Mutating a nanobody against an archaeal Longin domain

The site posed a problem of mixed chemistry. Leucine, phenylalanine, valine and proline offered nonpolar surface, but they lay among glutamines, charged side chains and glycine-containing loops with accessible backbone. A binder had to cover the greasy parts while finding partners for the polar groups beside them. The target was the FUZ/MON1/HPS1 first Longin domain-containing protein from a Euryarchaeota archaeon, and the binder was a 116-residue nanobody. Every structure and binding outcome described here was computed, and none was measured.

Target sequence: MFQARRYSIKAVFLTFHDGTLIGAKTKPGETTIDQDLFGATLDVIQNFMRTSFPILRGKSLSSIVHGTYTLVIEKARYCYLTVVLEGEETDQLRRQMRDVLITFEAQNRPALQKWQGVPSEARGTEQLLTGFFVESPLV

Starting nanobody: EVQLVESGGGLVQAGGSLGLSCSASGLTSSLNQFGWYRQAPGKQREFVARIIGADNTYYADTVKGRFTISRDNAKNTVYLQMNSLKPEDTAVYYCSSITIYVEAYWGQGTLVTVSS

Modelled complex:
């Protein structure tokens, strides 16, 4: 029997390469503000980008384990996309992340070239983030 | 909700120094990053300085080496120390903050005037 899903996505973060937060979303249906999840994860991402990420320039990005979660990070020219999950990442997830990130950058190139650090400068952020939580419809 | 209030603006001679502060109040969520922006008469608002997390700082090229951003987490206050001021630094300075949920807040601004 094949398992259709090897992971559960808990949150997605979209950041500019200087660590500026462009967008963030938790799994739909959460009824509480999970500041522990957001705060700790965001600190890890932003510290990683400041200290380690430039050293890894041009290399495939690995996963980062943080407690019971795995942080899967994909890089494009201007932005980083981070998926926080429980379970095991897949090649399909990585391809999805890369595809949506490249599309996002193409749609926002002028704003990203002159990024001022204000999230509203970008378009399509909510659509990108929501796409990681969309289930297949039952028909 | 978050409210941001800037203070410390005023008149200063060129070559002088001035310290701005920005107090955040009403915090029910975690503020992650703070920024200073400025708008001179007839110009668009421009980025000045940003602090992300505890000590990750960035500056516009026009202020590097002269301005320093810092924060006091215990007081939820962000500072902008401005040294070697020039008439071109004359502007209304705005504090901005972004929560971990990407909610952006702005202060009402404080006027800095640098005379020649």
């Amino acid at each position: 029997m094949f398992q259709a899903r090897r992971y559960s996505i808990k949150a997605v973060f979209l950041t500019f390469h200087d660590g500026t937060l462009i967008g963030a979303k938790t799994k739909p249906g959460e009824t509480t503000i999970d500041q522990d999840l957001f705060g700790a994860t965001l600190d890890v991402i932003q510290n990683f980008m400041r200290t380690s990420f430039p050293i890894l320039r041009g290399k495939s990005l690995s996963s980062i384990v943080h407690g019971t979660y795995t942080l899967v990070i994909e890089k494009a020219r201007y932005c980083y996309l981070t998926v926080v999950l429980e379970g095991e990442e897949t090649d399909q997830l990585r391809r999805q992340m890369r595809d949506v990130l490249i599309t996002f950058e193409a749609q926002n190139r002028p704003a990203l070239q002159k990024w001022q650090g204000v999230p509203s400068e970008a378009r399509g952020t909510e659509q990108l983030l929501t796409g990681f939580f969309v289930e297949s419809p039952l028909v | 909700e978050v409210q941001l209030v800037e203070s410390g603006g005023g008149l200063v001679q060129a070559g002088g120094s001035l310290g701005l502060s920005c107090s955040a109040s009403g915090l029910t969520s975690s503020l992650n990053q703070f920024g200073w922006y400025r708008q001179a008469p007839g110009k668009q608002r421009e980025f000045v300085a940003r602090i992300i997390g505890a000590d990750n700082t960035y500056y516009a090229d026009t202020v590097k080496g002269r301005f320093t951003i810092s924060r006091d987490n215990a007081k939820n206050t962000v500072y902008l120390q401005m040294n070697s001021l020039k008439p071109e630094d004359t502007a209304v300075y705005y504090c901005s903050s972004i929560t971990i949920y990407v909610e952006a807040y702005w202060g009402q601004g404080t006027l800095v005037t640098v005379s020649s």

Residues were numbered sequentially along each chain, without an antibody numbering scheme. Each design was made from, and compared with, the best sequence so far, called the template.

Design 1. With tyrosine in place of Asn32, in CDR1, the predicted grip on the target tightened. The asparagine had rested against target Leu42 and hydrogen-bonded to Gln46. Tyrosine kept both interactions, lay against Gly19, Leu21 and Gln46 as well, and hydrogen-bonded to the Gly19 backbone. A ring with a polar tip appeared to suit this partly greasy space between loop and helix. The mutation entered the template.

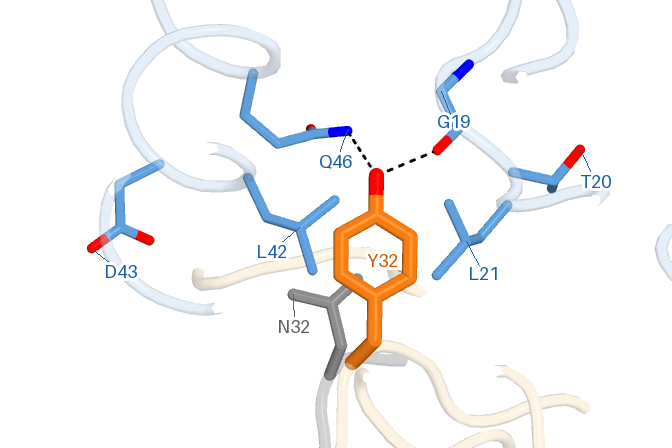
Tyrosine in place of binder Asn32 near target Gly19, Leu21, Leu42 and Gln46, with the old side chain gray, the new one orange and target residues blue. Here and below, any dashes link polar atoms that lie close in one sampled model; the text follows the consensus of the predictions, so the two can differ.

Design 2. Under glutamate in place of Asp55, in CDR2, predicted binding was worse. The aspartate had only grazed the target's Arg50, and glutamate made no lasting contact. Binder Asn56 gained a hydrogen bond to that arginine, while framework Trp106 lost its contact with target Val118. Keeping the negative charge was evidently not enough, perhaps because the longer chain positioned it differently. Asp55 stayed.

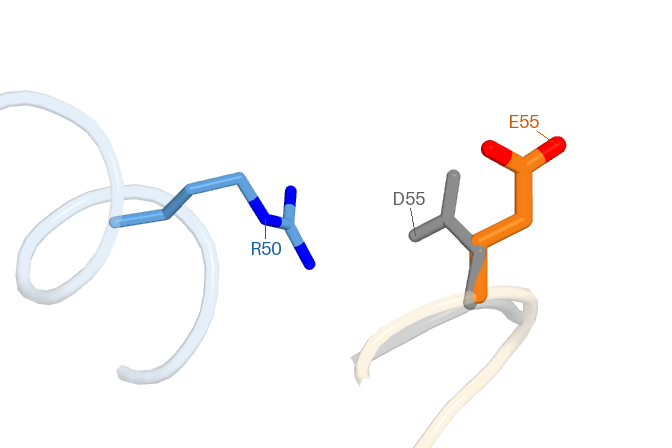
Glutamate in place of binder Asp55, with target Arg50.

Design 3. For serine in place of Tyr58, also in CDR2, the computed verdict was favorable. The tyrosine had leaned on target Asp18 and hydrogen-bonded to its backbone, whereas serine had no persistent contact with the target. The contacts did not explain the gain, though a bulky ring beside a charged residue may have carried a cost of its own. Ser58 joined Tyr32 in the template.

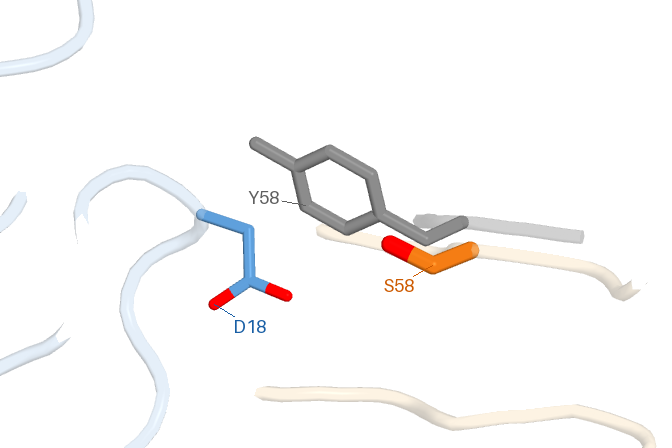
Serine in place of binder Tyr58, with target Asp18.

Design 4. With phenylalanine in place of Ile52, in CDR2, the modelled grip loosened sharply. Isoleucine had sat against target Gly19, Thr20 and Gln46. Phenylalanine touched all of these and Asp18 too, so lost contact at this position was not the cause. The larger, rigid ring may have crowded the loop or shielded the Asp18 carboxylate from water. Ile52 was kept.

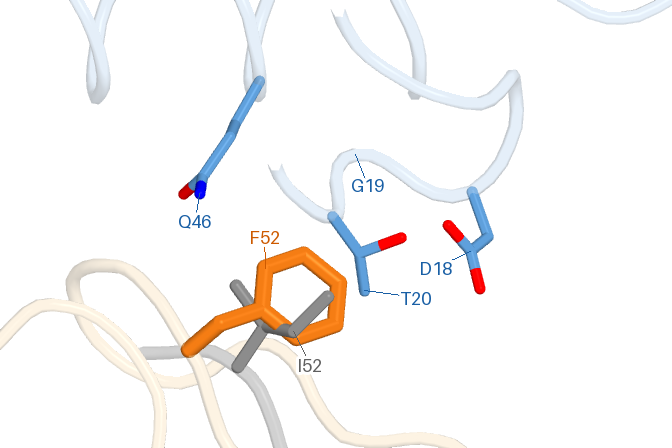
Phenylalanine in place of binder Ile52, with target Asp18, Gly19, Thr20 and Gln46.

Design 5. Under aspartate in place of Tyr32, binding was predicted to be much worse. The tyrosine's hydrogen bonds to target Gly19 and Gln46 disappeared, along with its packing against Leu21 and Leu42, and aspartate held on to nothing. Neighboring binder Gln33 picked up contacts with Gly19 and Leu21, but these did not make up the loss. A short, charged side chain was probably a poor match for a space flanked by leucines. The template was unchanged.

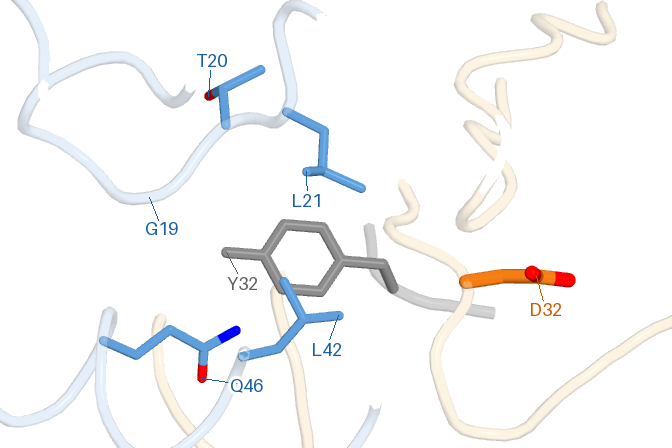
Aspartate in place of binder Tyr32, with target Gly19, Leu21, Leu42 and Gln46.

Design 6. For threonine in place of Ile100, in CDR3, the computed verdict was strongly unfavorable. Isoleucine had covered Gln35, Phe38 and Leu42 on the target's helix. With threonine, the nanobody could not be placed reliably on the target, so no new contacts could be read. Threonine is branched like isoleucine but smaller and more polar, which suggested that this patch needed hydrocarbon bulk. Ile100 remained.

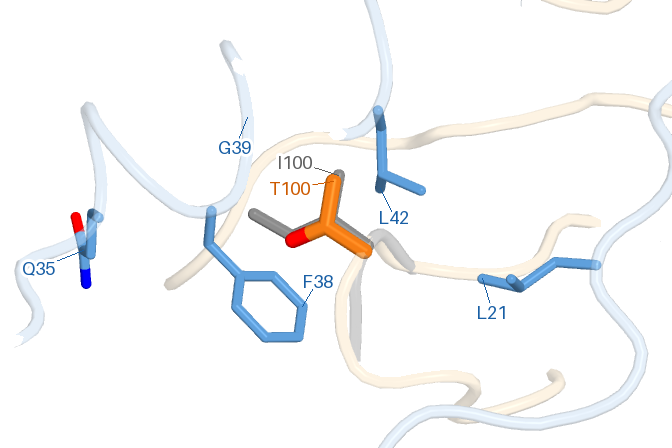
Threonine in place of binder Ile100, with target Gln35, Phe38 and Leu42.

Design 7. With lysine in place of Thr99, in CDR3, the predicted grip weakened greatly. Threonine had merely brushed target Leu21, yet the lysine variant gave no trustworthy binding geometry. So faint a contact could not account for the result. The long, charged chain may have disturbed the loop that presented the neighboring Ile98 and Ile100 to the target. The mutation was dropped.

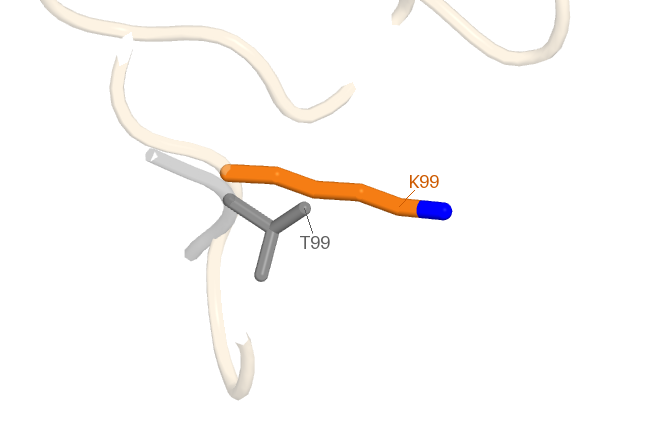
Lysine in place of binder Thr99, with no target residue near enough to be drawn.

Design 8. Under asparagine in place of Tyr32, a return to the starting residue, modelled binding was worse. Asparagine still touched target Leu42, but it lacked the tyrosine's contact with Leu21 and its hydrogen bonds to Gly19 and Gln46. The shorter side chain seemed less able to span loop and helix in this template, which now carried Ser58. Tyr32 was retained.

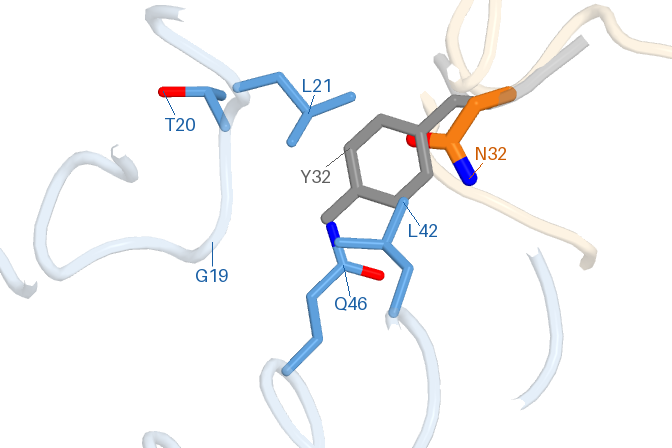
Asparagine in place of binder Tyr32, with target Gly19, Leu21, Leu42 and Gln46.

Design 9. For histidine in place of Ile100, the predicted verdict was heavily unfavorable. As with threonine, the isoleucine's fit against target Gln35, Phe38 and Leu42 gave way to a complex too uncertain to interpret. Histidine supplied bulk, but as a flat, polar ring. Together the two substitutions suggested that size alone was insufficient and that a nonpolar side chain mattered here. The template kept Ile100.

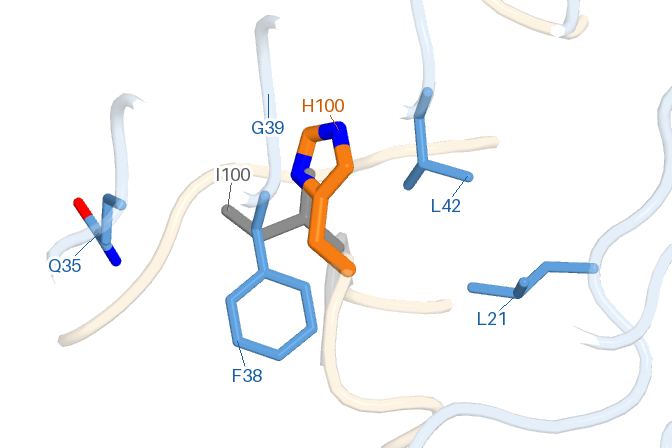
Histidine in place of binder Ile100, with target Gln35, Phe38 and Leu42.

Design 10. With lysine in place of Asp55, the computed grip slackened. In the current template the aspartate formed a salt bridge with the target's Arg50. Lysine made no stable contact, and binder Trp106 again came away from target Val118. Charge repulsion may have contributed, but glutamate had also fared worse, so the position seemed to favor a side chain that was both short and acidic. Asp55 was left in place.

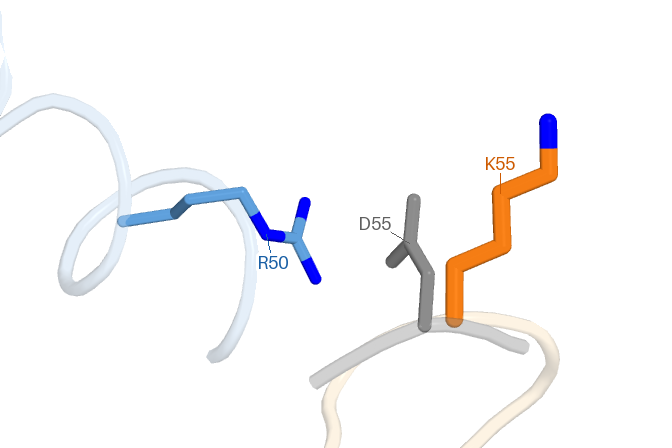
Lysine in place of binder Asp55, with target Arg50.

Design 11. Under glutamate in place of Ala104, in CDR3, predicted binding was better. Alanine had made no sustained contact with the target. Glutamate reached target Ser120 and hydrogen-bonded to both its backbone and its side chain. A carboxylate can accept hydrogen bonds from a backbone amide and a hydroxyl together, which plausibly added an anchor at this edge of the site. Glu104 was carried forward with Tyr32 and Ser58.

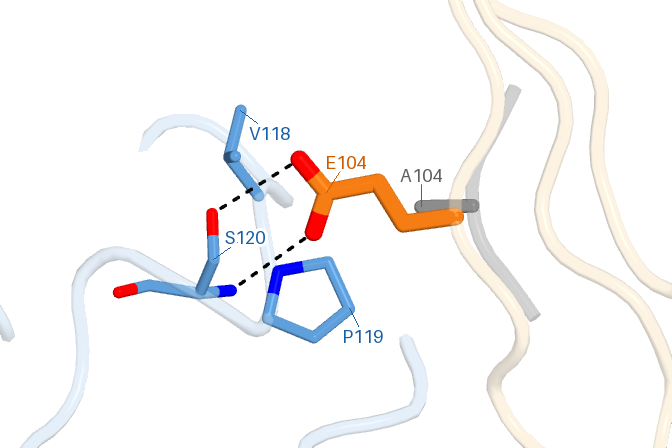
Glutamate in place of binder Ala104, with target Val118, Pro119 and Ser120.

Design 12. For glycine in place of Gln33, in CDR1, the modelled verdict was markedly unfavorable. Glutamine had lain against target Thr20 and hydrogen-bonded to the Gly117 backbone, linking separate loops of the site. Glycine did neither, and binder Ser30 also lost its hydrogen bonds to target Gln35. New contacts from binder Phe47 to target Gln116 and from Glu104 to target Pro119 did not compensate. Removing the side chain probably broke the link and may have made CDR1 more flexible. Gln33 stayed.

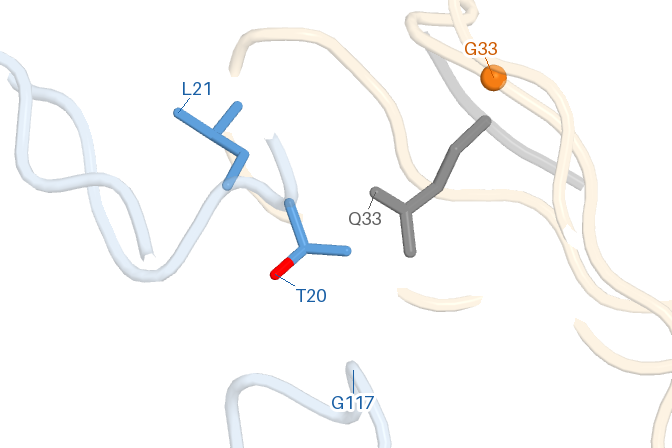
Glycine in place of binder Gln33, with target Thr20, Leu21 and Gly117.

Design 13. With asparagine in place of Tyr32, now alongside Glu104, the predicted grip neither tightened nor loosened appreciably. This time asparagine touched target Leu21 as well as Leu42 and kept the hydrogen bond to Gln46, though it missed Gly19 and Thr20. Target Gln35 hydrogen-bonded to binder Ser29 instead of Ser30 and lost contact with binder Ile100. The contrast with design 8 suggested that the tyrosine's advantage depended on the rest of the interface. With no clear gain, the template kept Tyr32.

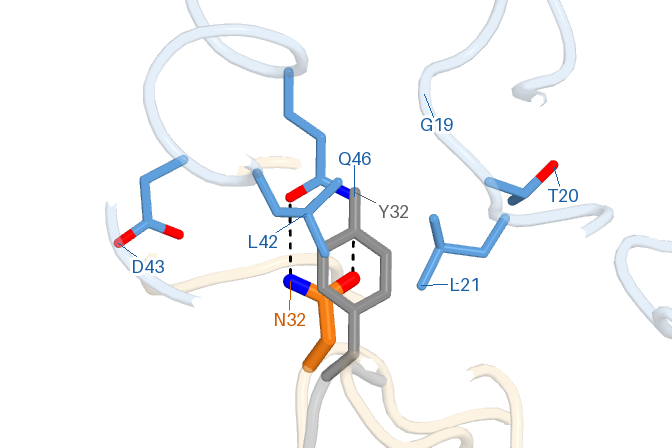
Asparagine in place of binder Tyr32, with target Gly19, Thr20, Leu21, Leu42 and Gln46.

Design 14. Under glutamine in place of Tyr32, computed binding was worse. Glutamine maintained none of the tyrosine's contacts with target Gly19, Thr20, Leu21, Leu42 or Gln46, and binder Ser30 gave up a hydrogen bond to target Gln35. Since asparagine had just been tolerated, an amide was not the problem in itself. The longer, more flexible chain may have settled less readily between the leucines. The mutation was discarded.

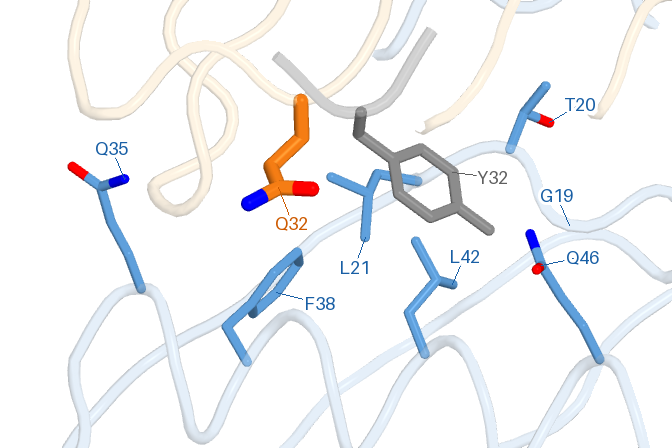
Glutamine in place of binder Tyr32, with target Gly19, Thr20, Leu21, Leu42 and Gln46.

Design 15. For methionine in place of Gln33, the predicted verdict was unfavorable. Methionine preserved the contact with target Thr20 but could not reproduce the hydrogen bond to the Gly117 backbone. Binder Tyr32 drew away from Thr20, and target Gln35 again switched from binder Ser30 to Ser29. Similar length apparently could not replace the glutamine's amide. The template remained as it was.

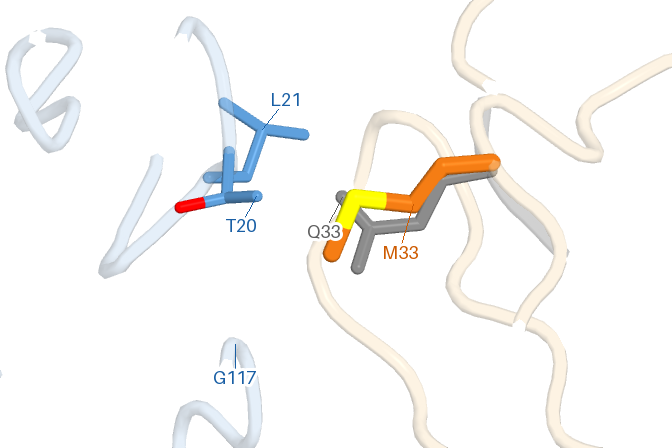
Methionine in place of binder Gln33, with target Thr20, Leu21 and Gly117.

Design 16. With glutamine in place of Glu104, the modelled grip loosened. The hydrogen bonds to target Ser120 vanished, and glutamine only skimmed Gly117, Val118 and Pro119. Elsewhere, binder Gln33 lost its bond to Gly117, and binder Tyr32 and Tyr37 lost packing against target Thr20 and Gln116, respectively. Because the two side chains are nearly the same shape, the comparison pointed to the carboxylate as the useful feature. Glu104 was kept.

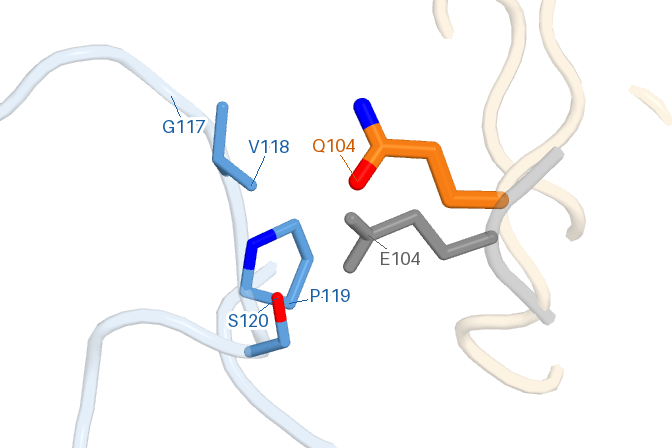
Glutamine in place of binder Glu104, with target Gly117, Val118, Pro119 and Ser120.

Design 17. Under leucine in place of Gln33, binding was expected to be worse. Like methionine, leucine rested on target Thr20 without bonding to Gly117. Binder Tyr32 lost touch with Thr20, and framework Phe47 with target Gln116. Both nonpolar replacements had cost less than glycine, which suggested that packing supplied part of the glutamine's value and hydrogen bonding the rest. Gln33 was retained.

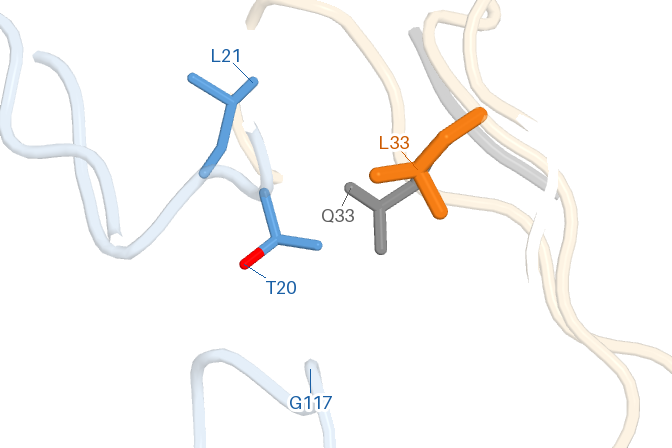
Leucine in place of binder Gln33, with target Thr20, Leu21 and Gly117.

The best overall was design 11, which carried tyrosine in place of Asn32, serine in place of Tyr58 and glutamate in place of Ala104. It was predicted to bind far better than the starting nanobody, and its interface was modelled with confidence.

Final nanobody: EVQLVESGGGLVQAGGSLGLSCSASGLTSSLYQFGWYRQAPGKQREFVARIIGADNTSYADTVKGRFTISRDNAKNTVYLQMNSLKPEDTAVYYCSSITIYVEEYWGQGTLVTVSS

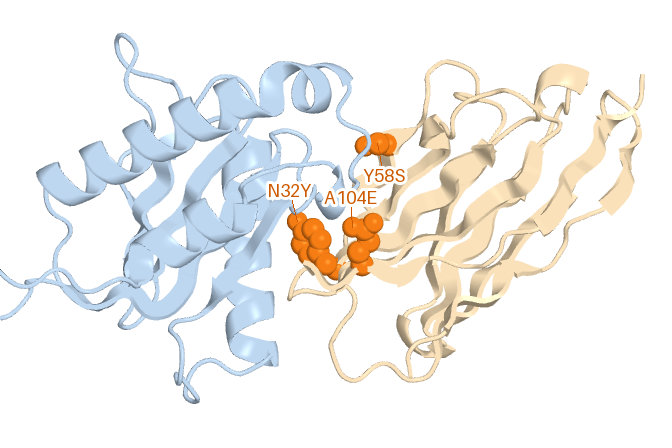
The whole final complex, with the target pale blue, the binder pale orange and the side chains that differ from the start as orange spheres.

Several parts of the final interface were never mutated, so their preferences remained unknown. The binder's Arg50 formed a salt bridge with target Asp18, and its Thr28 and Ser30 hydrogen-bonded to target Gln35. Binder Ile98 and Val102 met target Pro119, Tyr101 met Phe38, and the framework residues Tyr37, Phe47 and Trp106 lined the loop bearing target Gln116 and Val118.

At the tested positions, the predictions favored a nonpolar core with accurately placed polar groups around it. They favored isoleucine at binder position 100, against target Phe38 and Leu42, and at position 52, against Gly19 and Thr20. Tyrosine suited position 32, between the Gly19 loop and the Leu42 helix, although asparagine matched it once Glu104 was present. The preferred polar partners were Gln33 for the target's Gly117 backbone, Asp55 for its Arg50 and Glu104 for its Ser120, while a small serine did better than tyrosine at position 58. The predictions argued against polar residues at 100, lysine at 99, an aromatic ring at 52, aspartate or glutamine at 32, glycine or nonpolar chains at 33, a longer or positive side chain at 55, and loss of the carboxylate at 104.